# A nanobody meets a bacterial integron gene cassette protein

The target is a bacterial integron gene cassette protein: MTLQQRDGYSYGTTRDDLRWVISDFAEDNGYAADQCASSTCACGQQVFLLETNEAEGVAQRTCCACGAIHLMGDSAEYAGDHVPLDSHVCICEQGRFEIESAVALYSESNDVRWLYIGCRCSDCSLVGVFASWKCEGGDADAFLANV

The starting nanobody, numbered sequentially along its chain: QVQLQESGGGLVQAGGSLTLSCAVSGLKRPPSAMGWFRQAPGKEREFVAAIINVGDRTYYTDSVKGRFTISRDNAKNTVFLQMNSLKPEDTAVYYCAADRYYGFLNYDSERRYNYWGQGTQVTVSS

This is the structural model for those sequences.
């Protein structure tokens, strides 16, 4: 176990550390995370730039190795040239992240109720939830296959 | 229920001082960042100041640097904005904001902050 707390931020070196932080955030949010998936680029890279617009429900990753741009989950339904995105930067001022997405489901359903996007900074090991929003359903398996 | 409560606003003459405070309740853990934004009539809400937990780093918009100081009391989840040498252009509704433990450094983006107060009026007369 490598999860540590410093100055109100969490730091970890493993996916379990990141998943723990996501789960804790989700419990506090009132919609416990039921399933999760890691982001991996088609080229095999697992480190990304992350951009989001929480109000519009859009998340986009850019592969740090090959530059491939990917709209995560159901973001393609809401994205557009006129939807501004915010770049995510770690408190260490680097923007390279391993990404773990988690979803909460509606009771006795496979429909997505809430999305959580967690990141581990590849440079300083900060772990945290970087974005979250309520979803209007959609099949969780299809959603998580596209993170 | 998460609530942010601003206080300390009011009417002050140019050159005067005010201290705003904002208390956060209902969070299971202290927010890792808190900030102040302001909105003058007919204008968009703009960033004023922020403080984050890492070394208590502080950030200010250019027009308030050297006049305003943000600080906090971690034990009480309270943030303060000391406003000195006030000018009529500082007249605005001031809003307190807090994050939900996001690990990013976009302190001047409204999207960083998930919780907002109702605002407190600051009026600076000539």
């Amino acid at each position: 176990m490598t999860l540590q707390q410093r100055d109100g931020y969490s730091y970890g070196t493993t996916r379990d550390d990141l998943r723990w932080v996501i789960s804790d955030f989700a419990e506090d949010n009132g919609y416990a995370a039921d399933q999760c998936a890691s982001s991996t680029c088609a080229c095999g890279q697992q480190v990304f730039l992350l951009e989001t617009n929480e109000a519009e429900g859009v998340a986009q990753r850019t592969c740090c190795a090959c530059g491939a741009i990917h709209l995560m989950g159901d973001s393609a339904e809401y994205a557009g040239d006129h939807v501004p995105l915010d770049s995510h930067v770690c408190i260490c001022e680097q923007g390279r992240f391993e990404i773990e997405s988690a979803v909460a489901l509606y009771s006795e359903s496979n429909d997505v109720r809430w999305l959580y996007i967690g990141c581990r900074c590849s440079d300083c090991s900060l772990v945290g939830v970087f974005a979250s929003w309520k979803c209007e359903g959609g099949d969780a398996d299809a959603f998580l296959a596209n993170v | 229920q998460v609530q942010l409560q601003e206080s300390g606003g009011g009417l002050v003459q140019a050159g005067g001082s005010l201290t705003l405070s904002c208390a956060v309740s209902g969070l299971k853990r202290p927010p890792s960042a808190m900030g102040w934004f302001r909105q003058a009539p007919g204008k968009e809400r703009e960033f004023v100041a922020a403080i984050i937990n890492v070394g208590d780093r502080t950030y200010y918009t250019d027009s308030v640097k050297g006049r305003f100081t943000i600080s906090r009391d971690n034990a009480k989840n309270t943030v303060f904005l000391q406003m000195n040498s006030l000018k009529p252009e500082d007249t605005a509704v001031y809003y307190c904001a807090a994050d939900r433990y996001y690990g990013f450094l976009n302190y001047d983006s409204e999207r960083r902050y998930n919780y907002w107060g109702q605002g407190t009026q600051v009026t600076v007369s000539s």

All structures and binding outcomes here are computational estimates, and none has been measured.

## CDR3 and the target strand around Val129

The first round swaps nanobody Tyr101 to His, and predicted affinity is essentially unchanged. The tyrosine only grazes target Val129, whereas histidine rests against target Phe25 and the stretch from Val129 to Ser132, hydrogen bonding to Glu54 and Ser132. These added contacts bring no clear advantage, so Tyr101 stays.

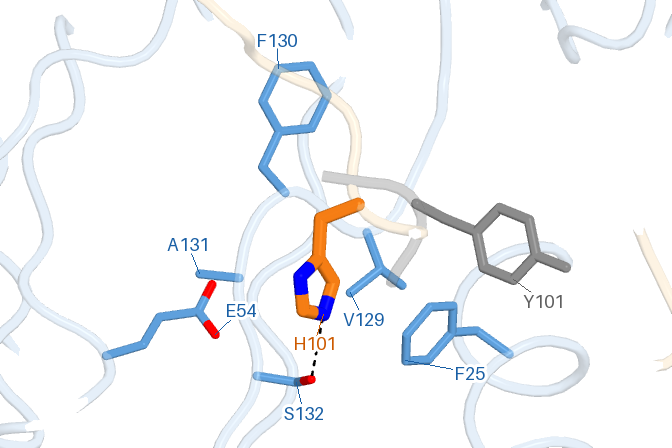
Tyr101 to His near target Phe25, Glu54 and Ser132, with the old binder overlaid on the new pose, the old side chain gray, the new one orange and target residues blue. Throughout, dashed lines are the polar contacts of just the one model drawn; the text follows the consensus of the predictions, so the two can differ.

Next come Ser32 to Thr, Tyr102 to Ala and Arg112 to Asn, which together are expected to enhance affinity. Tyr102 hardly engages the target, but Ala102 sits against target Gly128 and Phe130 and forms a backbone hydrogen bond with Val129. A smaller side chain may let the backbones approach, though no swap can be credited alone. Thr32 gives up serine's hydrogen bond to target Tyr9, and position 112 has no lasting contact either way. All three enter the working design.

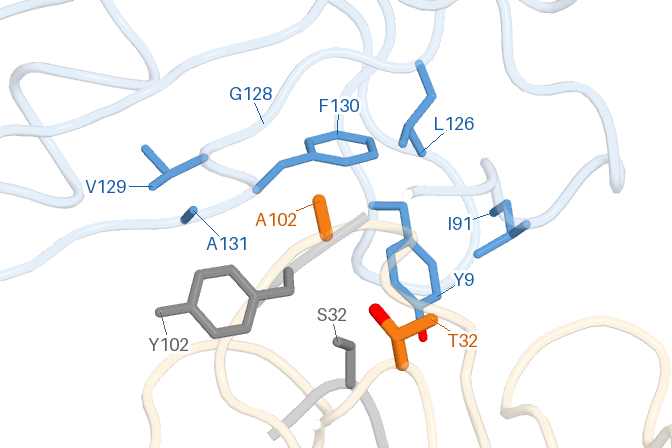
Tyr102 to Ala and Ser32 to Thr, with target Tyr9, Ile91, Gly128, Val129 and Phe130.

## The target loop from Asp86 to Glu93

With Arg57 to Glu in CDR2, the nanobody is predicted to bind much more weakly. Arginine forms a salt bridge with target Glu93 and a hydrogen bond to the backbone of Ile91. Glutamate keeps neither, and its negative charge is probably unwelcome beside Glu93. Arg57 stays.

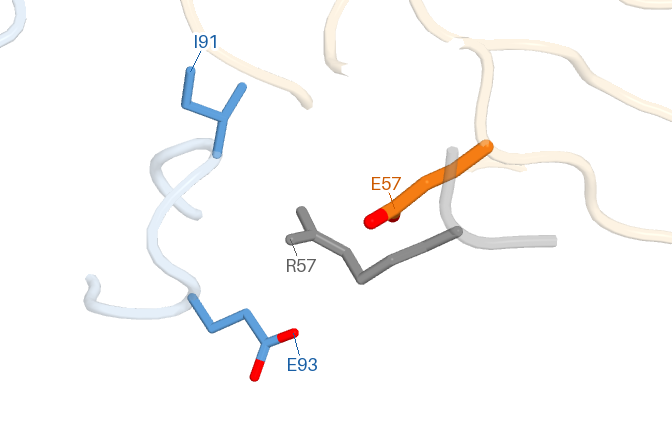
Arg57 to Glu beside target Ile91 and Glu93.

Combining Gly103 to Thr, Phe104 to Tyr and Asn106 to Ser gives a predicted loss. Thr103 and Tyr104 replace glancing contacts with hydrogen bonds to the backbone of target Val89, while Ser106 loses touch with the loop. Nanobody Lys28 also trades its salt bridge from target Asp28 to Asp24. The contacts do not readily explain the result, and the swaps are dropped.

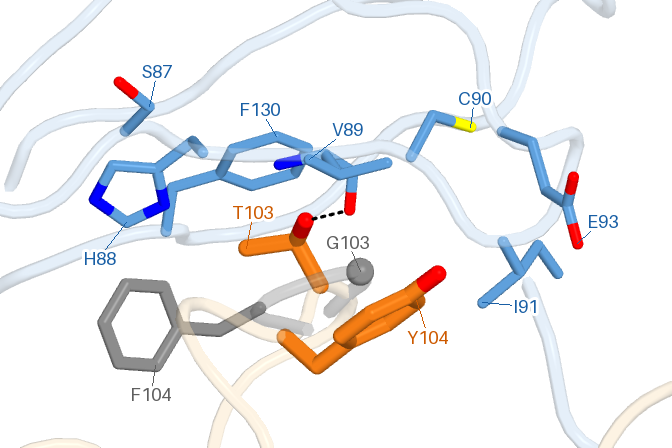
Phe104 to Tyr and Gly103 to Thr, with target His88, Val89 and Phe130.

For Tyr59 to Asp, Ala102 to Ser and Arg111 to Leu, the predicted effect is strongly negative. No reliable bound structure emerges, so only the old contacts offer clues. Leucine cannot reproduce Arg111's salt bridge with target Asp86, and Asp59 may put a like charge near target Glu93. Serine might also crowd Ala102's place against the strand. None is kept.

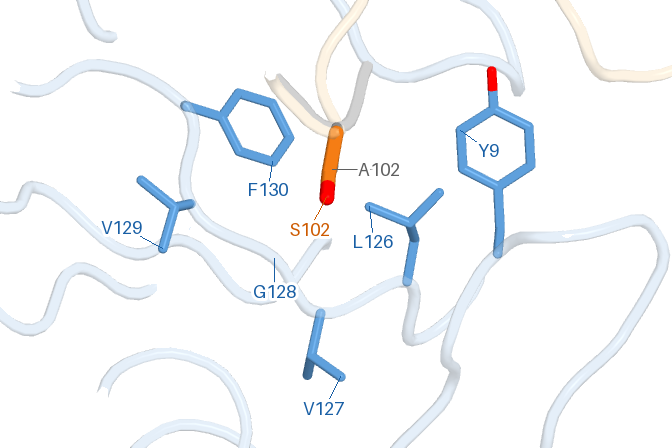
Ala102 to Ser near target Gly128, Val129 and Phe130.

The following round swaps Asn53 to Gly, Phe104 to Trp and Asn106 to Ser, and predicted affinity is higher. Where phenylalanine merely brushes the loop, Trp104 lies against target Val89, pairs with its backbone and hydrogen bonds to the backbone of Cys90. Tryptophan offers a broad ring and an NH donor that phenylalanine lacks, which plausibly suits this site, although its contribution is not isolated. Gly53 surrenders a hydrogen bond to target Tyr9, and Ser106 loses faint contacts with target Asp86 and Ser87. The working design takes all three.

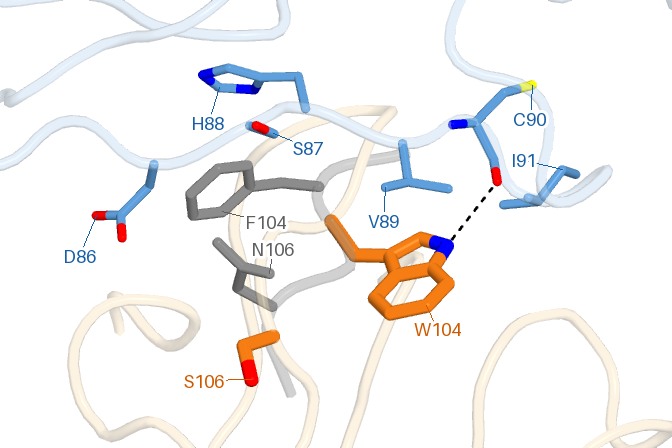
Phe104 to Trp and Asn106 to Ser along the target loop from Asp86 to Ile91.

On its own, Gly103 to Thr is expected to reduce affinity sharply. Threonine turns glycine's light contacts into packing against target Phe130 and a hydrogen bond to Val89's backbone. However, nanobody Trp104 loses its bond to target Cys90, and nanobody Leu105 comes off target Asp86. Glycine stays, perhaps valuable because it lets CDR3 take a shape that serves its neighbors.

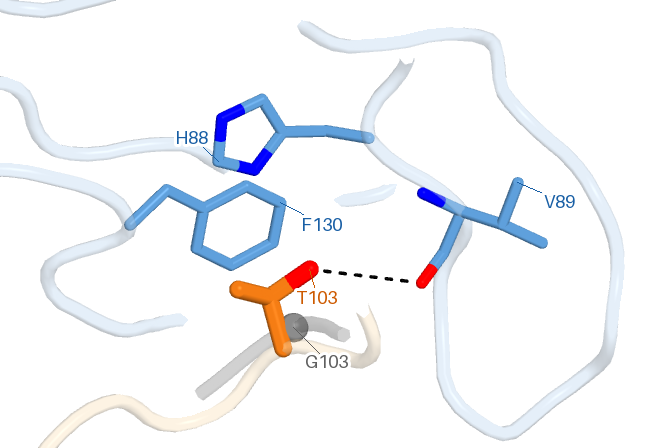
Gly103 to Thr among target His88, Val89 and Phe130.

## Around target Phe25, Ser132 and Tyr9

Together, Thr32 to Leu, Tyr101 to Trp and Leu105 to His bring a large predicted loss. In the working design, Tyr101 has by now settled against target Phe25 and Val129 through Ala131, hydrogen bonding to Glu54 and Ser132. Thr32 meets target Ile91, and Leu105 meets target Asp86 and His88. Bulkier residues at 32 and 101 may not fit, but the variant cannot be placed with confidence, and it is set aside.

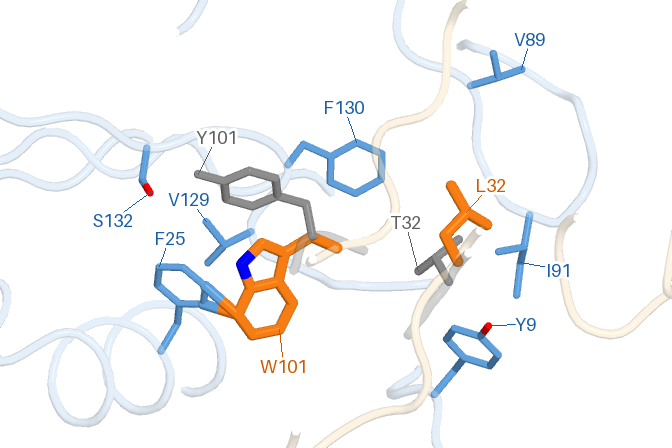
Tyr101 to Trp and Thr32 to Leu, with target Tyr9, Phe25, Ile91 and Ser132.

Tyr101 to His then returns alone, and predicted affinity is lower. Histidine preserves the packing and the bonds to target Ser132 but misses target Glu54, and new polar contacts elsewhere apparently do not compensate. In the first round, histidine reaches Glu54 and replaces a loosely engaged tyrosine. Here it replaces a well-seated one, which may explain the different outcome. Tyr101 remains.

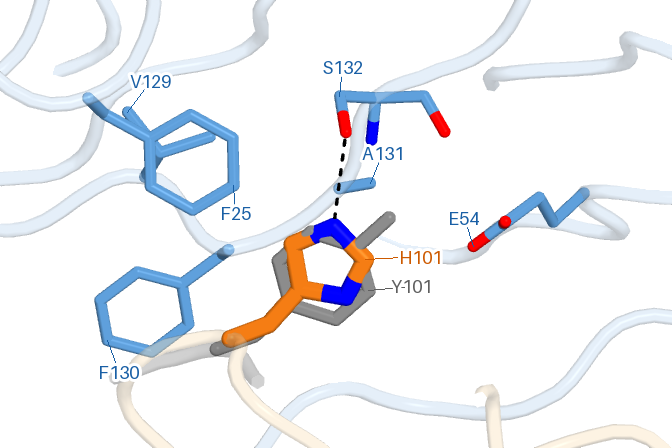
Tyr101 to His beside target Phe25, Glu54 and Val129 through Ser132.

A variant with Gly53 to Arg, Gly103 to Leu and Leu105 to Val is predicted to bind far more weakly. Its position on the target is uncertain. Both glycines lie close to the target, near its Tyr9 and Phe130 respectively, and may have little room to grow, while valine could fall short of Leu105's partners. The working design stands.

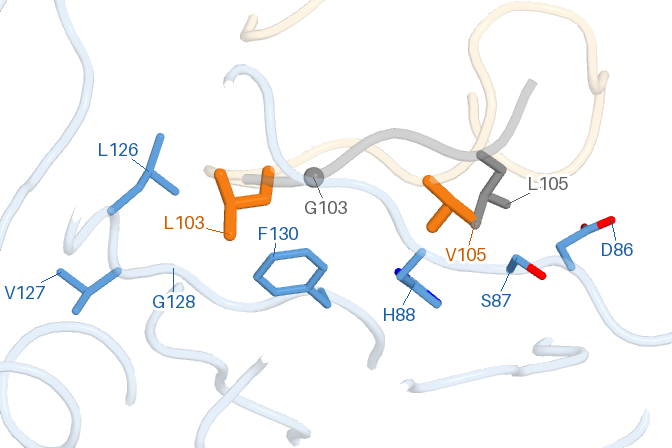
Gly103 to Leu and Leu105 to Val near target Asp86, His88 and Phe130.

Arg29 to Leu, Tyr101 to Lys and Gly103 to Tyr follow, with a strongly negative predicted effect. There is no trustworthy complex to inspect. Nanobody Arg29 only skims target Gly8, so the likelier problems are losing the ring at 101 and forcing one into 103. These swaps are discarded.

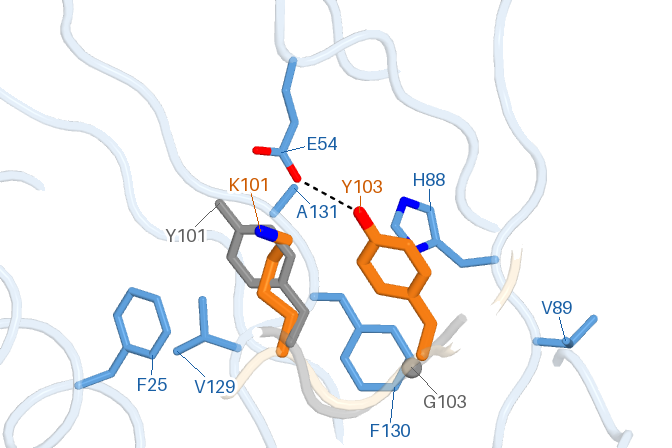
Tyr101 to Lys and Gly103 to Tyr, with target Phe25, Glu54, Val89 and Phe130.

The single swap Asp99 to Ser yields a predicted gain. Neither residue makes lasting contact with the target, so the contacts offer no explanation. An indirect effect on the shape or charge of CDR3 is possible. Ser99 joins the working design.

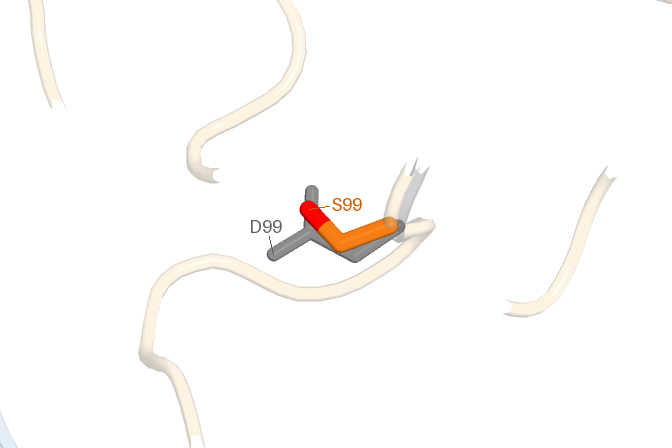
Asp99 to Ser, with no target residue close enough to draw.

After Val54 to Pro, Tyr101 to His and Ser109 to Glu, predicted affinity is much lower. His101 again misses target Glu54. Nanobody Pro54 keeps valine's contact with target Tyr9 but exchanges Asp7 for Ile91, which nanobody Thr32 releases. Position 109 stays off the interface. Histidine probably accounts for part of the drop, and nothing carries forward.

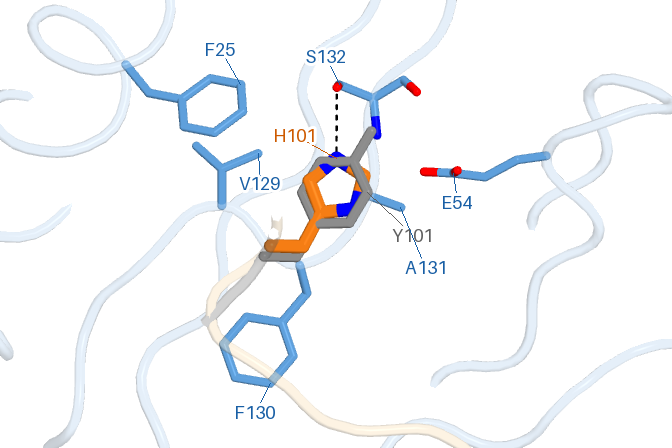
Tyr101 to His with target Phe25, Glu54, Phe130 and Ser132.

Joining Tyr101 to His with Ala102 to Pro and Leu105 to Ser is expected to reduce affinity greatly. No dependable binding arrangement is found. Proline lacks a backbone NH and restricts the chain, so it could disrupt the pairing with target Val129, while serine offers target His88 much less surface than leucine. The working design is unchanged.

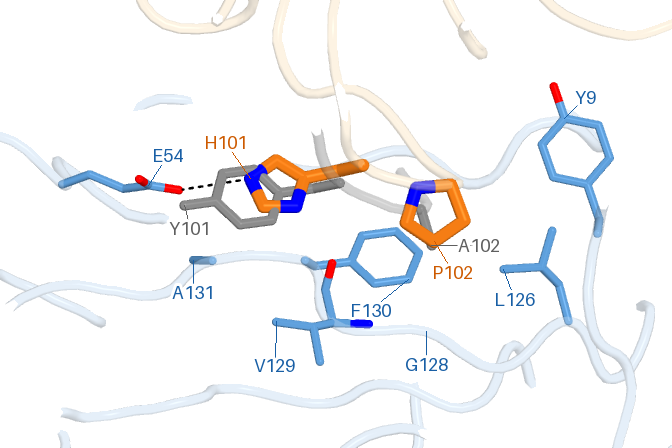
Tyr101 to His and Ala102 to Pro near target Glu54 and Gly128 through Ala131.

Another round makes Gly53 to Thr, Val54 to Glu and Tyr101 to Leu, for a steep predicted loss. The nanobody's new Glu54 puts negative charge beside target Asp7, where valine sits without repulsion. Leu101 keeps some packing but none of tyrosine's hydrogen bonds, and Thr53 makes only light contact. The nanobody shifts, breaking the backbone bond from its Pro31 to target Tyr9. All three swaps are left behind.

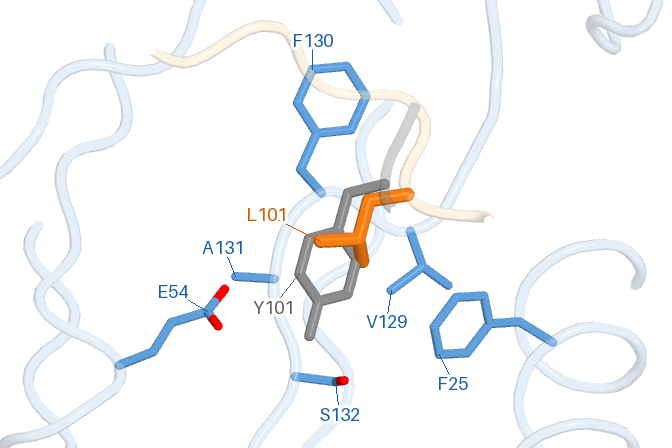
Tyr101 to Leu among target Phe25, Glu54, Val129 and Ser132.

With Pro31 to Asp, Thr32 to Pro and Gly103 to Glu, the design is predicted to bind much more weakly. Its docking is too uncertain to describe. The CDR1 swaps may distort the segment holding target Tyr9 and Ile91, and glutamate brings bulk and charge to position 103. None is adopted.

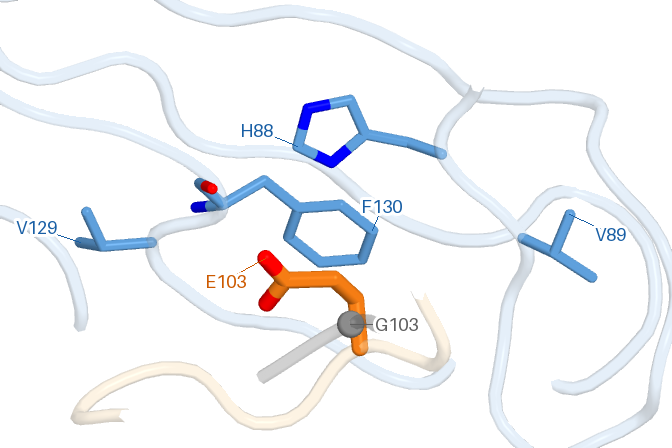
Gly103 to Glu near target His88, Val89, Val129 and Phe130.

## The whole interface

The best design carries Ser32 to Thr, Asn53 to Gly, Asp99 to Ser, Tyr102 to Ala, Phe104 to Trp, Asn106 to Ser and Arg112 to Asn. It is predicted to bind far more tightly than the start, through a confidently modelled interface.

Its sequence: QVQLQESGGGLVQAGGSLTLSCAVSGLKRPPTAMGWFRQAPGKEREFVAAIIGVGDRTYYTDSVKGRFTISRDNAKNTVFLQMNSLKPEDTAVYYCAASRYAGWLSYDSERNYNYWGQGTQVTVSS

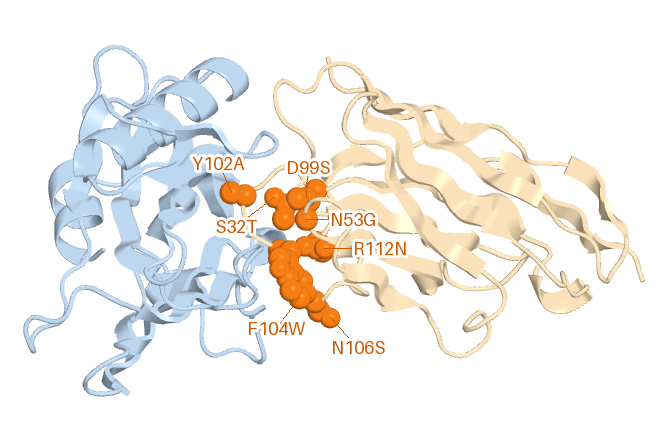
The final complex, with the target pale blue, the nanobody pale orange and side chains that differ from the start as orange spheres.

The predictions favor a CDR3 that pairs with the target's backbone, through Ala102 at target Val129 and Trp104 at target Val89. They favor tyrosine at 101, supplying both a ring for target Phe25 and hydrogen bonds to Glu54 and Ser132. A small residue at 102, glycine at 103, a large aromatic at 104 and leucine at 105 complete the segment, though only 101 and 103 are tested alone.

Around this core, the favored design places uncharged Pro30, Pro31, Thr32 and Val54 over the target's Tyr9 and Ile91 patch. Its positive Lys28, Arg57 and Arg111 meet target Asp28, Glu93 and Asp86, respectively, and its Arg100 reaches target Phe25 and Asn29. The predictions discourage acidic residues facing target Glu93 or Asp7, any side chain at 103, and replacing a well-seated Tyr101.